Substitutions in a minibinder against an Actinomycetes integrase

The target is an integrase from Actinomycetes, possibly a single domain of it: MAACKAVRGMTREELLALPVAVDLDTANKALTIGRSTGYALAKRGEYPVTVLKLGNAYRVVTEELHRLLGVTVGGGAGGTGLAA

The starting minibinder is: SEEGKRLDAELERIFDDADREAHEFIKMTPTEKEAEEFLEKMQRNEREFAEAARKAEGEKEGEKYRRVFYSAFVGGAKRRLAAVRRREAAAQ

A model of the two together, with the target as the first chain:
């Protein structure tokens, strides 16, 4: 299989580069959840991390994604988001 | 309702303003004073966000809003201040 790394959600570098908060589509990608499944889970309050609805969009905090996925801050540069 | 719409807009504005400020802060190499001031501002924004959320969503749901804001901005600001202090101590 050529380049079978193409669909594994996000790499560690991509996760560490995320802004402080992301939309649901980005969180779905990080967690390898399909788009429609992710929205259904969010609406039911069953999403794997905390989801907050602000205006017409959901927001997910990157730190919660990092914690769930076991991503540690401190690899490479001065860290992502506000965590140093 | 008009009040509900106003509160929802206030919540979105407070969060987005903090997010924008955090993006700018991330680019800095802040002094200890700058990191302290950022943390204090995020803590003030947290109180404002929590109050608006309580009014808009009630106590239980509003507390979820506060916890999310803390996780996004305040927790990270505290960790950044600690890192700045370590860096300055190492440079002494």
């Amino acid at each position: 299989m050529a380049a079978c790394k193409a669909v594994r959600g996000m790499t560690r570098e991509e996760l560490l580069a995320l802004p402080v908060a992301v939309d649901l589509d980005t969180a779905n990608k990080a967690l390898t959840i399909g788009r429609s499944t992710g929205y259904a889970l969010a609406k039911r309050g069953e999403y794997p991390v905390t989801v907050l609805k602000l205006g017409n969009a959901y927001r997910v905090v990157t730190e919660e994604l990092h914690r769930l996925l076991g991503v540690t801050v401190g690899g490479g540069a001065g860290g992502t988001g506000l965590a140093a | 309702s008009e009040e509900g719409k106003r509160l929802d807009a206030e919540l979105e504005r407070i969060f987005d303003d903090a997010d924008r400020e955090a993006h700018e802060f991330i680019k800095m190499t802040p002094t200890e004073k700058e990191a302290e001031e950022f943390l204090e501002k995020m803590q003030r924004n947290e109180r404002e966000f929590a109050e608006a959320a309580r009014k808009a969503e009630g106590e239980k749901e509003g507390e979820k809003y506060r916890r999310v804001f803390y996780s996004a901005f305040v927790g990270g600001a505290k960790r950044r201040l600690a890192a700045v202090r370590r860096r300055e101590a190492a440079a002494q």

All structures and binding effects here are computed predictions, and none is an experimental finding.

The starting design is the first parent sequence. In it, Phe38 in helix 2 touches target Leu82, while in helix 3 Tyr65 lies against target Leu52 and Leu54, and Phe73 against target Val20. How does predicted binding shift, if at all, with Phe38His, Tyr65Val and Phe73Tyr together?

Result: It shifts sharply downward. No reliable complex emerges, and the loss cannot be assigned to any one substitution.

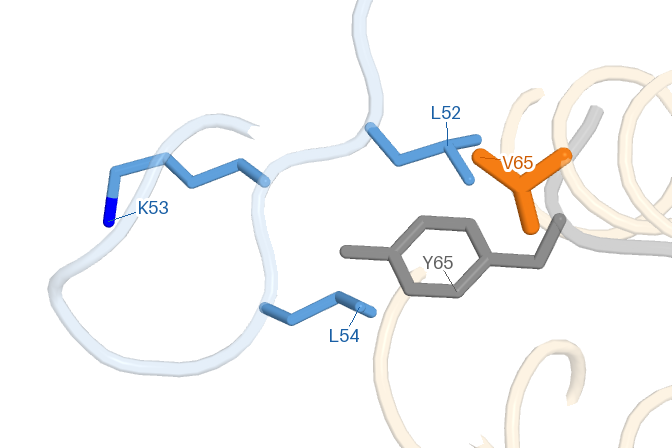
Tyr65Val beside target Leu52, Lys53 and Leu54, with the old side chain gray, the new one orange and target residues blue. Dashes in these pictures mark polar contacts in a single prediction; a bond that most other predictions lack is treated as absent in the text.

Binder Phe15, in helix 1, rests on target Ala21 and Leu54, Phe73 meets target Val20, and Ala77, in helix 3, grazes target Leu82. Is the combination of Phe15Thr, Phe73Leu and Ala77Arg deleterious to predicted binding?

Result: Yes, severely. The binder finds no convincing placement. Removing two aromatic rings may cost too much hydrophobic contact, though this round cannot separate the effects.

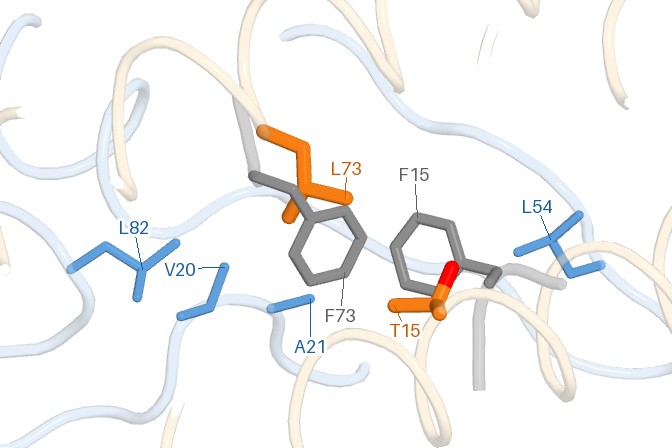
Phe15Thr and Phe73Leu laid onto the parent's pose, with target Val20, Ala21, Leu54 and Leu82.

Now consider binder Phe73 alone, with its ring against target Val20. Can Phe73Ser be regarded as beneficial for modelled engagement?

Result: No, it is detrimental. Serine loses Val20 and only brushes target Leu82, while contacts elsewhere rearrange. A small polar side chain probably cannot cover this greasy spot.

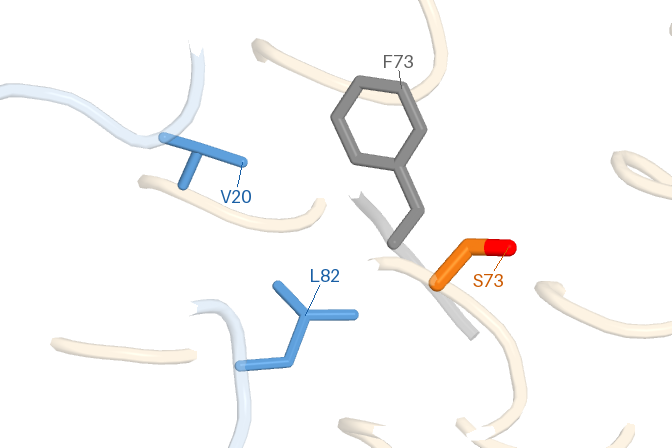
Phe73Ser with target Val20 and Leu82.

Binder Val68, in helix 3, contacts target Thr50 and Leu52. Would you expect Val68Phe to help the binder engage?

Result: Yes, it should help. The ring keeps both contacts and adds target Val51, Arg59, Val60 and Val61, apparently filling a nonpolar space over the strands that valine leaves open. Val68Phe enters the parent sequence.

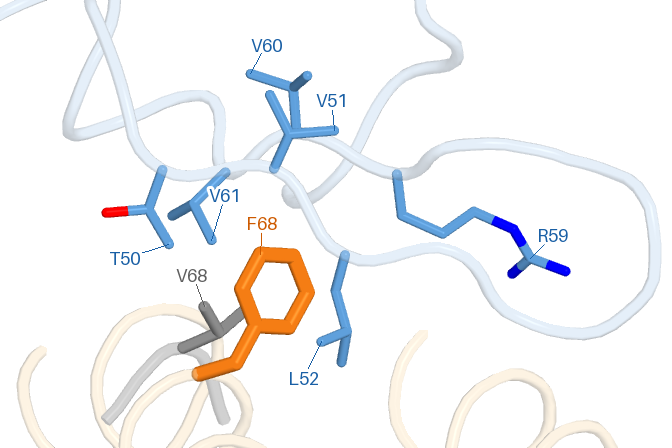
Val68Phe with target Thr50, Val51, Leu52, Arg59, Val60 and Val61.

In helix 1, binder Glu12 touches target Leu54 and forms a salt bridge with target Arg59, while Asp19 skims target Val20 and Ala21. Binder Lys64, in helix 3, leans on target Leu52. Is complex formation predicted to be favoured or disfavoured by Glu12Asp, Asp19Tyr and Lys64Leu?

Result: Strongly disfavoured. The shorter Asp12 gives up both contacts for a hydrogen bond to the backbone of target Gly55. Tyr19 meets target Pro19 and Ala21, and Leu64 keeps Leu52. The lost salt bridge may contribute, but its share is unknown.

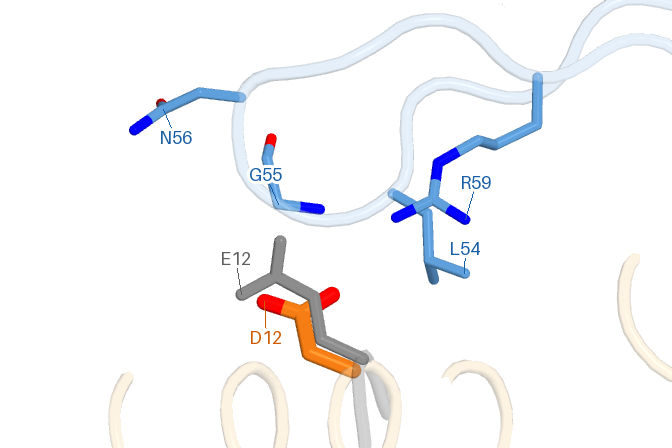
Glu12Asp with target Leu54, Gly55, Asn56 and Arg59.

Binder Ala22 and Ile26, in helix 1, both touch Leu82 in the target's tail. Ile26 also meets target Gly81, and binder Ala77 only grazes Leu82. Which way does computed binding move with Ala22Glu, Ile26Leu and Ala77Gly?

Result: Far downward, with no dependable pose. A charge near nonpolar surface or a helix-loosening glycine could be responsible, but neither is tested alone.

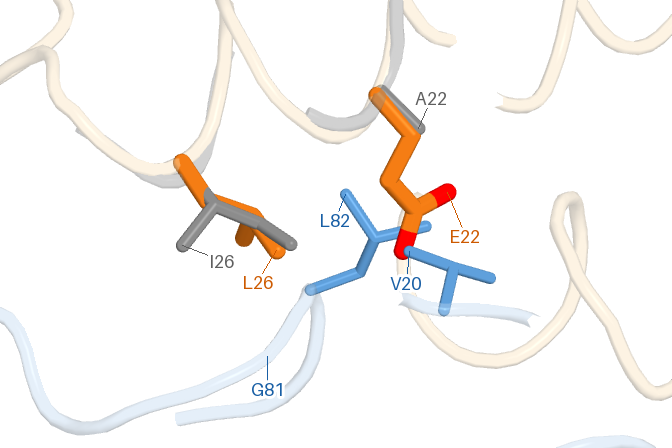
Ile26Leu and Ala22Glu laid onto the parent's pose, with target Val20, Gly81 and Leu82.

Binder Ala77 has only that glancing contact with target Leu82. Is Ala77Lys by itself deleterious in the model?

Result: No, it is essentially neutral. Lysine just reaches target Ala84, and binder Ile26 lets go of the tail. Position 77 seems peripheral enough to accept a long, charged side chain. The parent sequence stays.

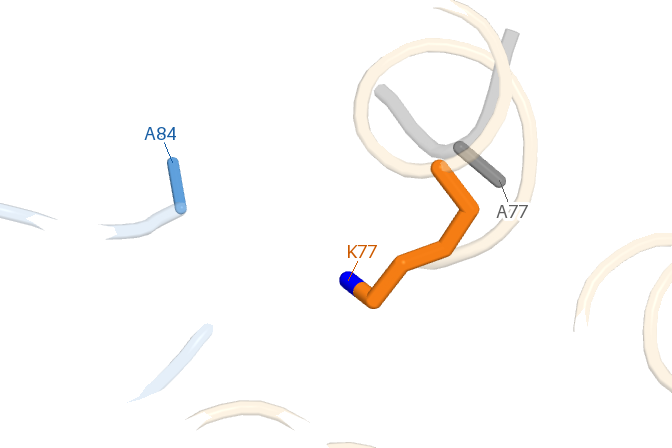
Ala77Lys with target Ala84.

Binder Tyr65 spans target Leu52 and Leu54. Can Tyr65Arg be counted as a predicted benefit?

Result: No, it is detrimental. Arginine keeps Leu52 and hydrogen-bonds to the backbone of target Lys53, but loses Leu54. Binder Phe49 and Lys64 also part from Leu52. A flexible chain probably covers the two leucines less well than a broad ring.

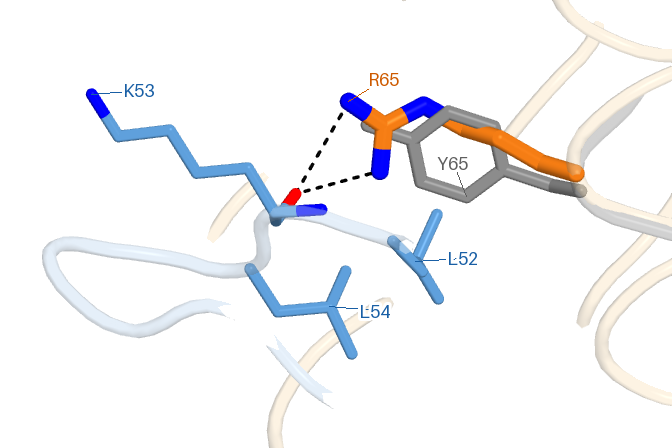
Tyr65Arg with target Leu52, Lys53 and Leu54.

Binder Ala72, in helix 3, sits against target Val61. Would you expect Ala72His to help engagement?

Result: No, it should hinder it badly. The model gives no trustworthy complex. The helix likely passes too close to the target here to admit a bulky, polar ring.

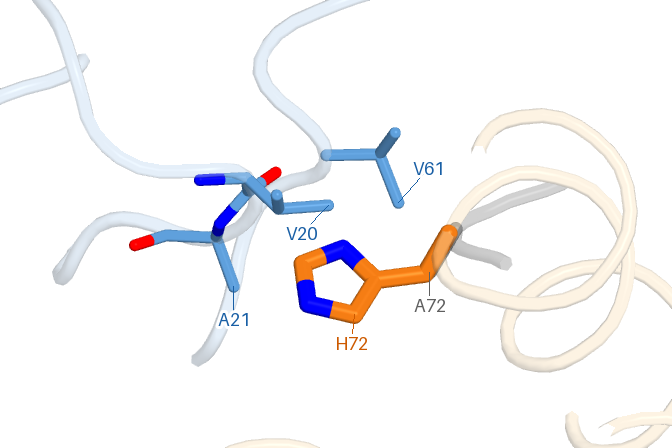
Ala72His with target Val20, Ala21 and Val61.

Binder Phe68 lies across target Thr50 to Leu52 and Arg59 to Val61. Do the predictions favour or disfavour complex formation with Phe68His?

Result: They heavily disfavour it, and no clear binding mode remains. Histidine is aromatic too, but its nitrogens are presumably costly to bury on this largely nonpolar patch.

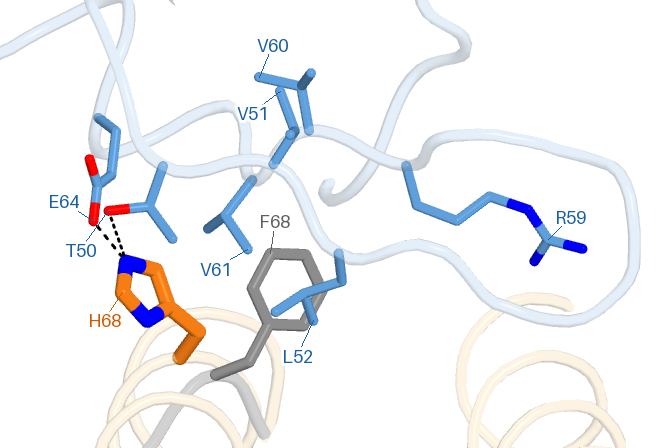
Phe68His with target Thr50, Val51, Leu52, Arg59, Val60, Val61 and Glu64.

Take the same binder ring, set between target Leu52 and Val61. How does predicted binding shift with Phe68Tyr?

Result: Steeply downward, again without a credible pose. The only addition is a hydroxyl, which suggests that the ring's tip has neither spare room nor a hydrogen-bonding partner.

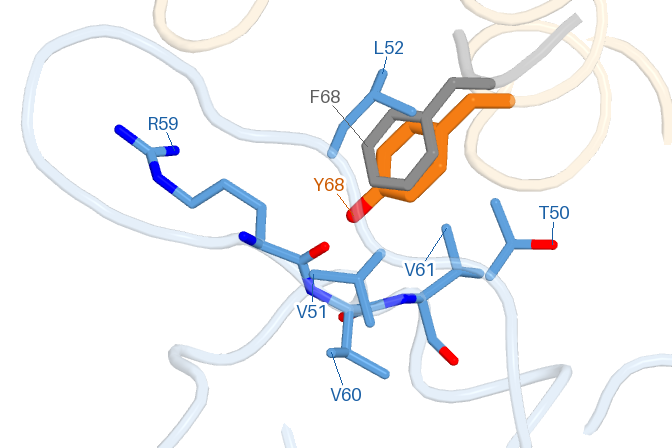
Phe68Tyr with target Thr50, Val51, Leu52, Arg59, Val60 and Val61.

Binder Phe15 bridges target Ala21 and Leu54. Is Phe15Leu predicted to be deleterious?

Result: Yes, markedly. Leucine touches target Leu54 and Arg59 but no longer Ala21, and binder Phe68 slips off target Thr50 and Val51. Hydrophobicity alone seems insufficient, and the ring's reach may help seat the whole interface.

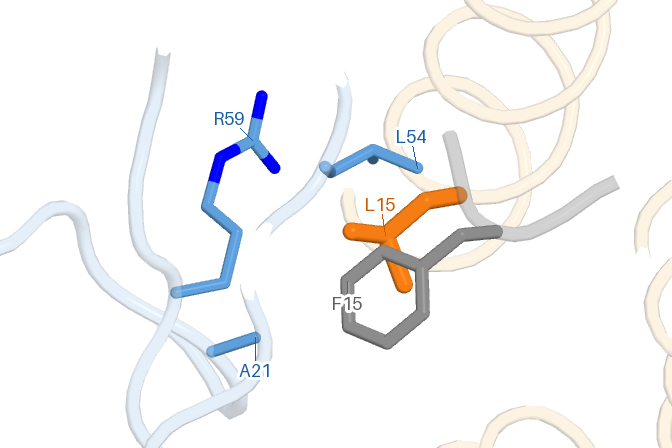
Phe15Leu with target Ala21, Leu54 and Arg59.

Binder Phe38 contacts target Leu82. Can Phe38Gln be regarded as beneficial for computed engagement?

Result: No, it is largely inconsequential. Glutamine makes no lasting contact and the pose shifts, with binder Ile26 leaving the tail and binder His23 meeting target Pro19. Contact with the tail appears dispensable or easily replaced. The parent sequence is kept.

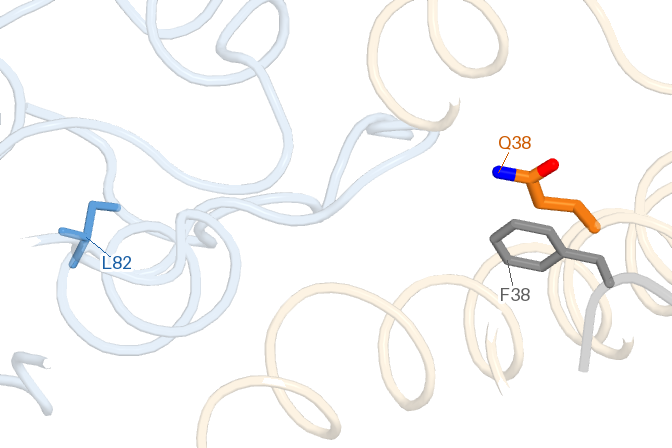
Phe38Gln with target Leu82.

Binder Ala22 touches target Leu82. In helix 3, binder Ser71 lightly meets target Val61, Glu63 and Glu64, while Arg87 has no consistent partner. Would you expect Ala22Arg, Ser71Asp and Arg87Ala to help?

Result: No, they should greatly hinder engagement. Arg22 reaches target Val20, Ala83 and Ala84, and Ala87 stays clear of the target. Asp71 presses on target Val61 and brings its negative charge near target Glu64. Repulsion is a plausible cause, though it is not isolated.

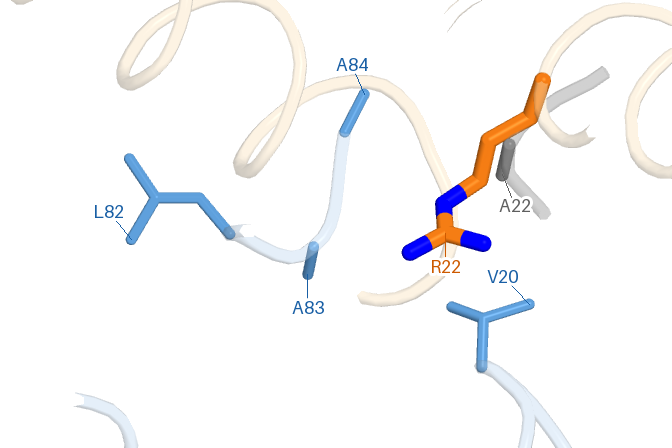
Ala22Arg with target Val20, Leu82, Ala83 and Ala84.

Binder Phe15 covers target Ala21 and Leu54, Phe68 covers the patch around target Leu52 and Val61, and Ala77 skims target Leu82. Is the modelled complex favoured or disfavoured by Phe15Tyr, Phe68Val and Ala77Arg?

Result: Strongly disfavoured, with no settled placement. Returning to valine undoes an earlier gain, but the starting design had both valine and a pose, so the other substitutions probably contribute.

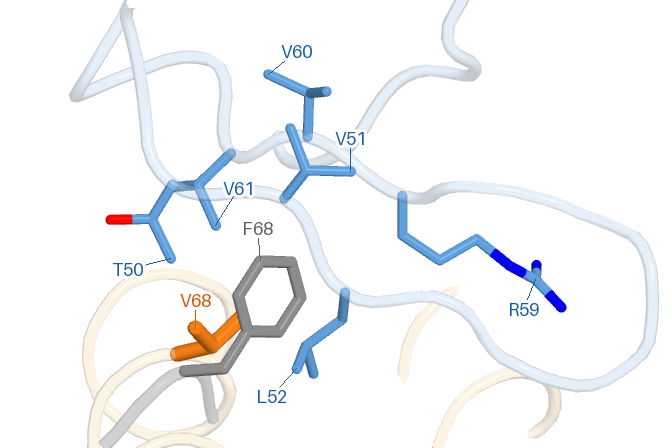
Phe68Val with target Thr50, Val51, Leu52, Arg59, Val60 and Val61.

Return to binder Tyr65, on target Leu52 and Leu54. What happens to predicted binding with Tyr65Leu?

Result: It shifts far downward. Leucine retains only Leu52, and binder Phe49 and Lys64 again lose that residue. Like arginine, it misses Leu54, but it also cannot offer a side-chain hydrogen bond, which may explain the greater loss.

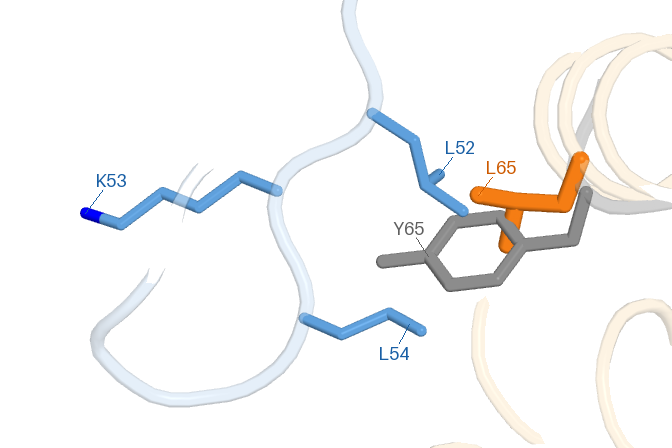
Tyr65Leu with target Leu52, Lys53 and Leu54.

Binder Arg79, in helix 3, forms a salt bridge with target Glu63, touches target Ala83 and lies near the like charge of target Arg67. Is Arg79Tyr deleterious to modelled binding?

Result: Yes, deleterious. Tyrosine contacts target Gly74 and Ala83 and hydrogen-bonds to the backbone of target Gly75. These contacts with a presumably mobile tail do not seem to repay the lost salt bridge.

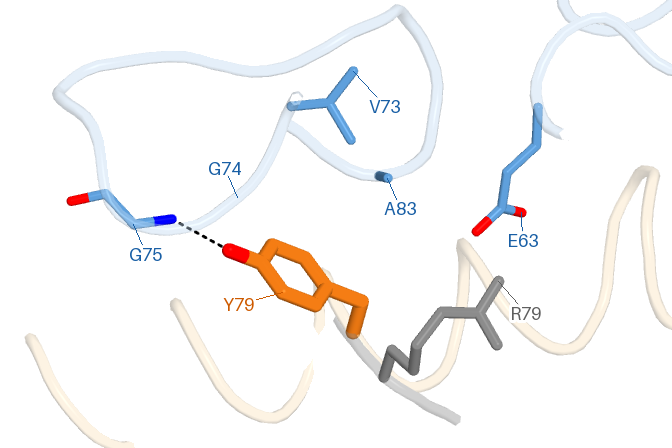
Arg79Tyr with target Glu63, Val73, Gly74, Gly75 and Ala83.

Binder Asp8, in helix 1, has no stable partner. Binder Asp19 brushes target Val20 and Ala21, and Ser71 brushes target Val61, Glu63 and Glu64. Can Asp8Leu, Asp19Asn and Ser71Arg be regarded as beneficial in the prediction?

Result: Yes, highly beneficial. Leu8 settles on target Leu54 and Gly55. Asn19 rests on target Ala21 and hydrogen-bonds to its backbone. Arg71 hydrogen-bonds to target Thr50 and forms a salt bridge with target Glu64. Binder Leu11, Phe15 and His23 also gain contacts, while Phe49 and Lys64 leave target Leu52. Each substitution seems to suit its surroundings, but the credit is shared, and all three join the parent sequence.

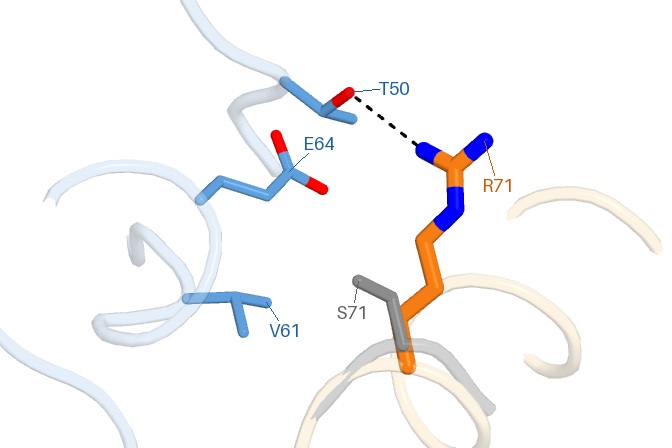
Ser71Arg with target Thr50, Val61 and Glu64.

In this parent sequence, binder Phe68 still spans target Thr50 to Leu52 and Arg59 to Val61. Would you expect Phe68Trp to help?

Result: No, it should hinder engagement. Tryptophan gains target Ala21 but leaves Thr50 and Val51. Binder Asp16 loses its salt bridge with target Arg59, and binder Phe49 and Tyr65 lose target Leu54. The larger ring probably fits only by displacing its neighbours.

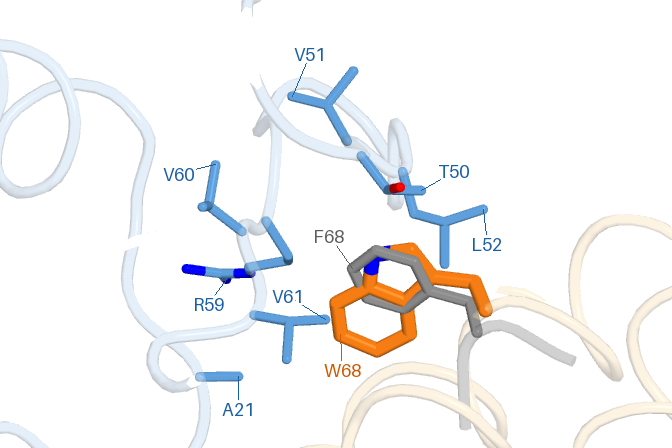
Phe68Trp with target Ala21, Thr50, Val51, Leu52, Arg59, Val60 and Val61.

The best design overall carries Asp8Leu, Asp19Asn, Val68Phe and Ser71Arg, and is predicted to bind far better than the start, with a confidently modelled interface. Its sequence is: SEEGKRLLAELERIFDDANREAHEFIKMTPTEKEAEEFLEKMQRNEREFAEAARKAEGEKEGEKYRRFFYRAFVGGAKRRLAAVRRREAAAQ

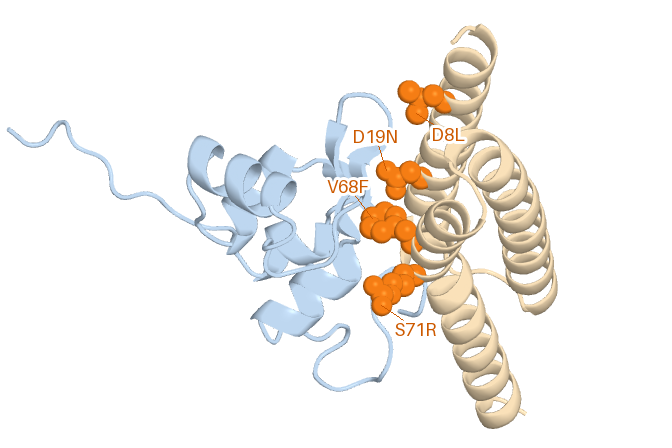
The final complex, with the target pale blue, the binder pale orange and side chains that differ from the start as orange spheres.

What does this target want from a binder? The predictions favour well-fitted aromatic rings over its hydrophobic strands and the adjoining loop. On the binder, that means Phe68 over target Leu52 and Val61, Phe15 across target Ala21 and Leu54, Tyr65 across target Leu52 and Leu54, and Phe73 on target Val20, with a small Ala72 against target Val61.

Around this core, they favour complementary charges, with binder Arg79 facing target Glu63 and binder Asp16 facing target Arg59. Binder Leu8 on target Leu54, Asn19 at the backbone of target Ala21 and Arg71 beside target Glu64 are favoured as a set. Binder positions 38 and 77, near the target's tail, appear more forgiving.

The predictions argue against polar or oversized rings at binder position 68, leucine in place of the rings at 15 or 65, serine at 73, bulk at 72 and, less certainly, a negative charge at 71.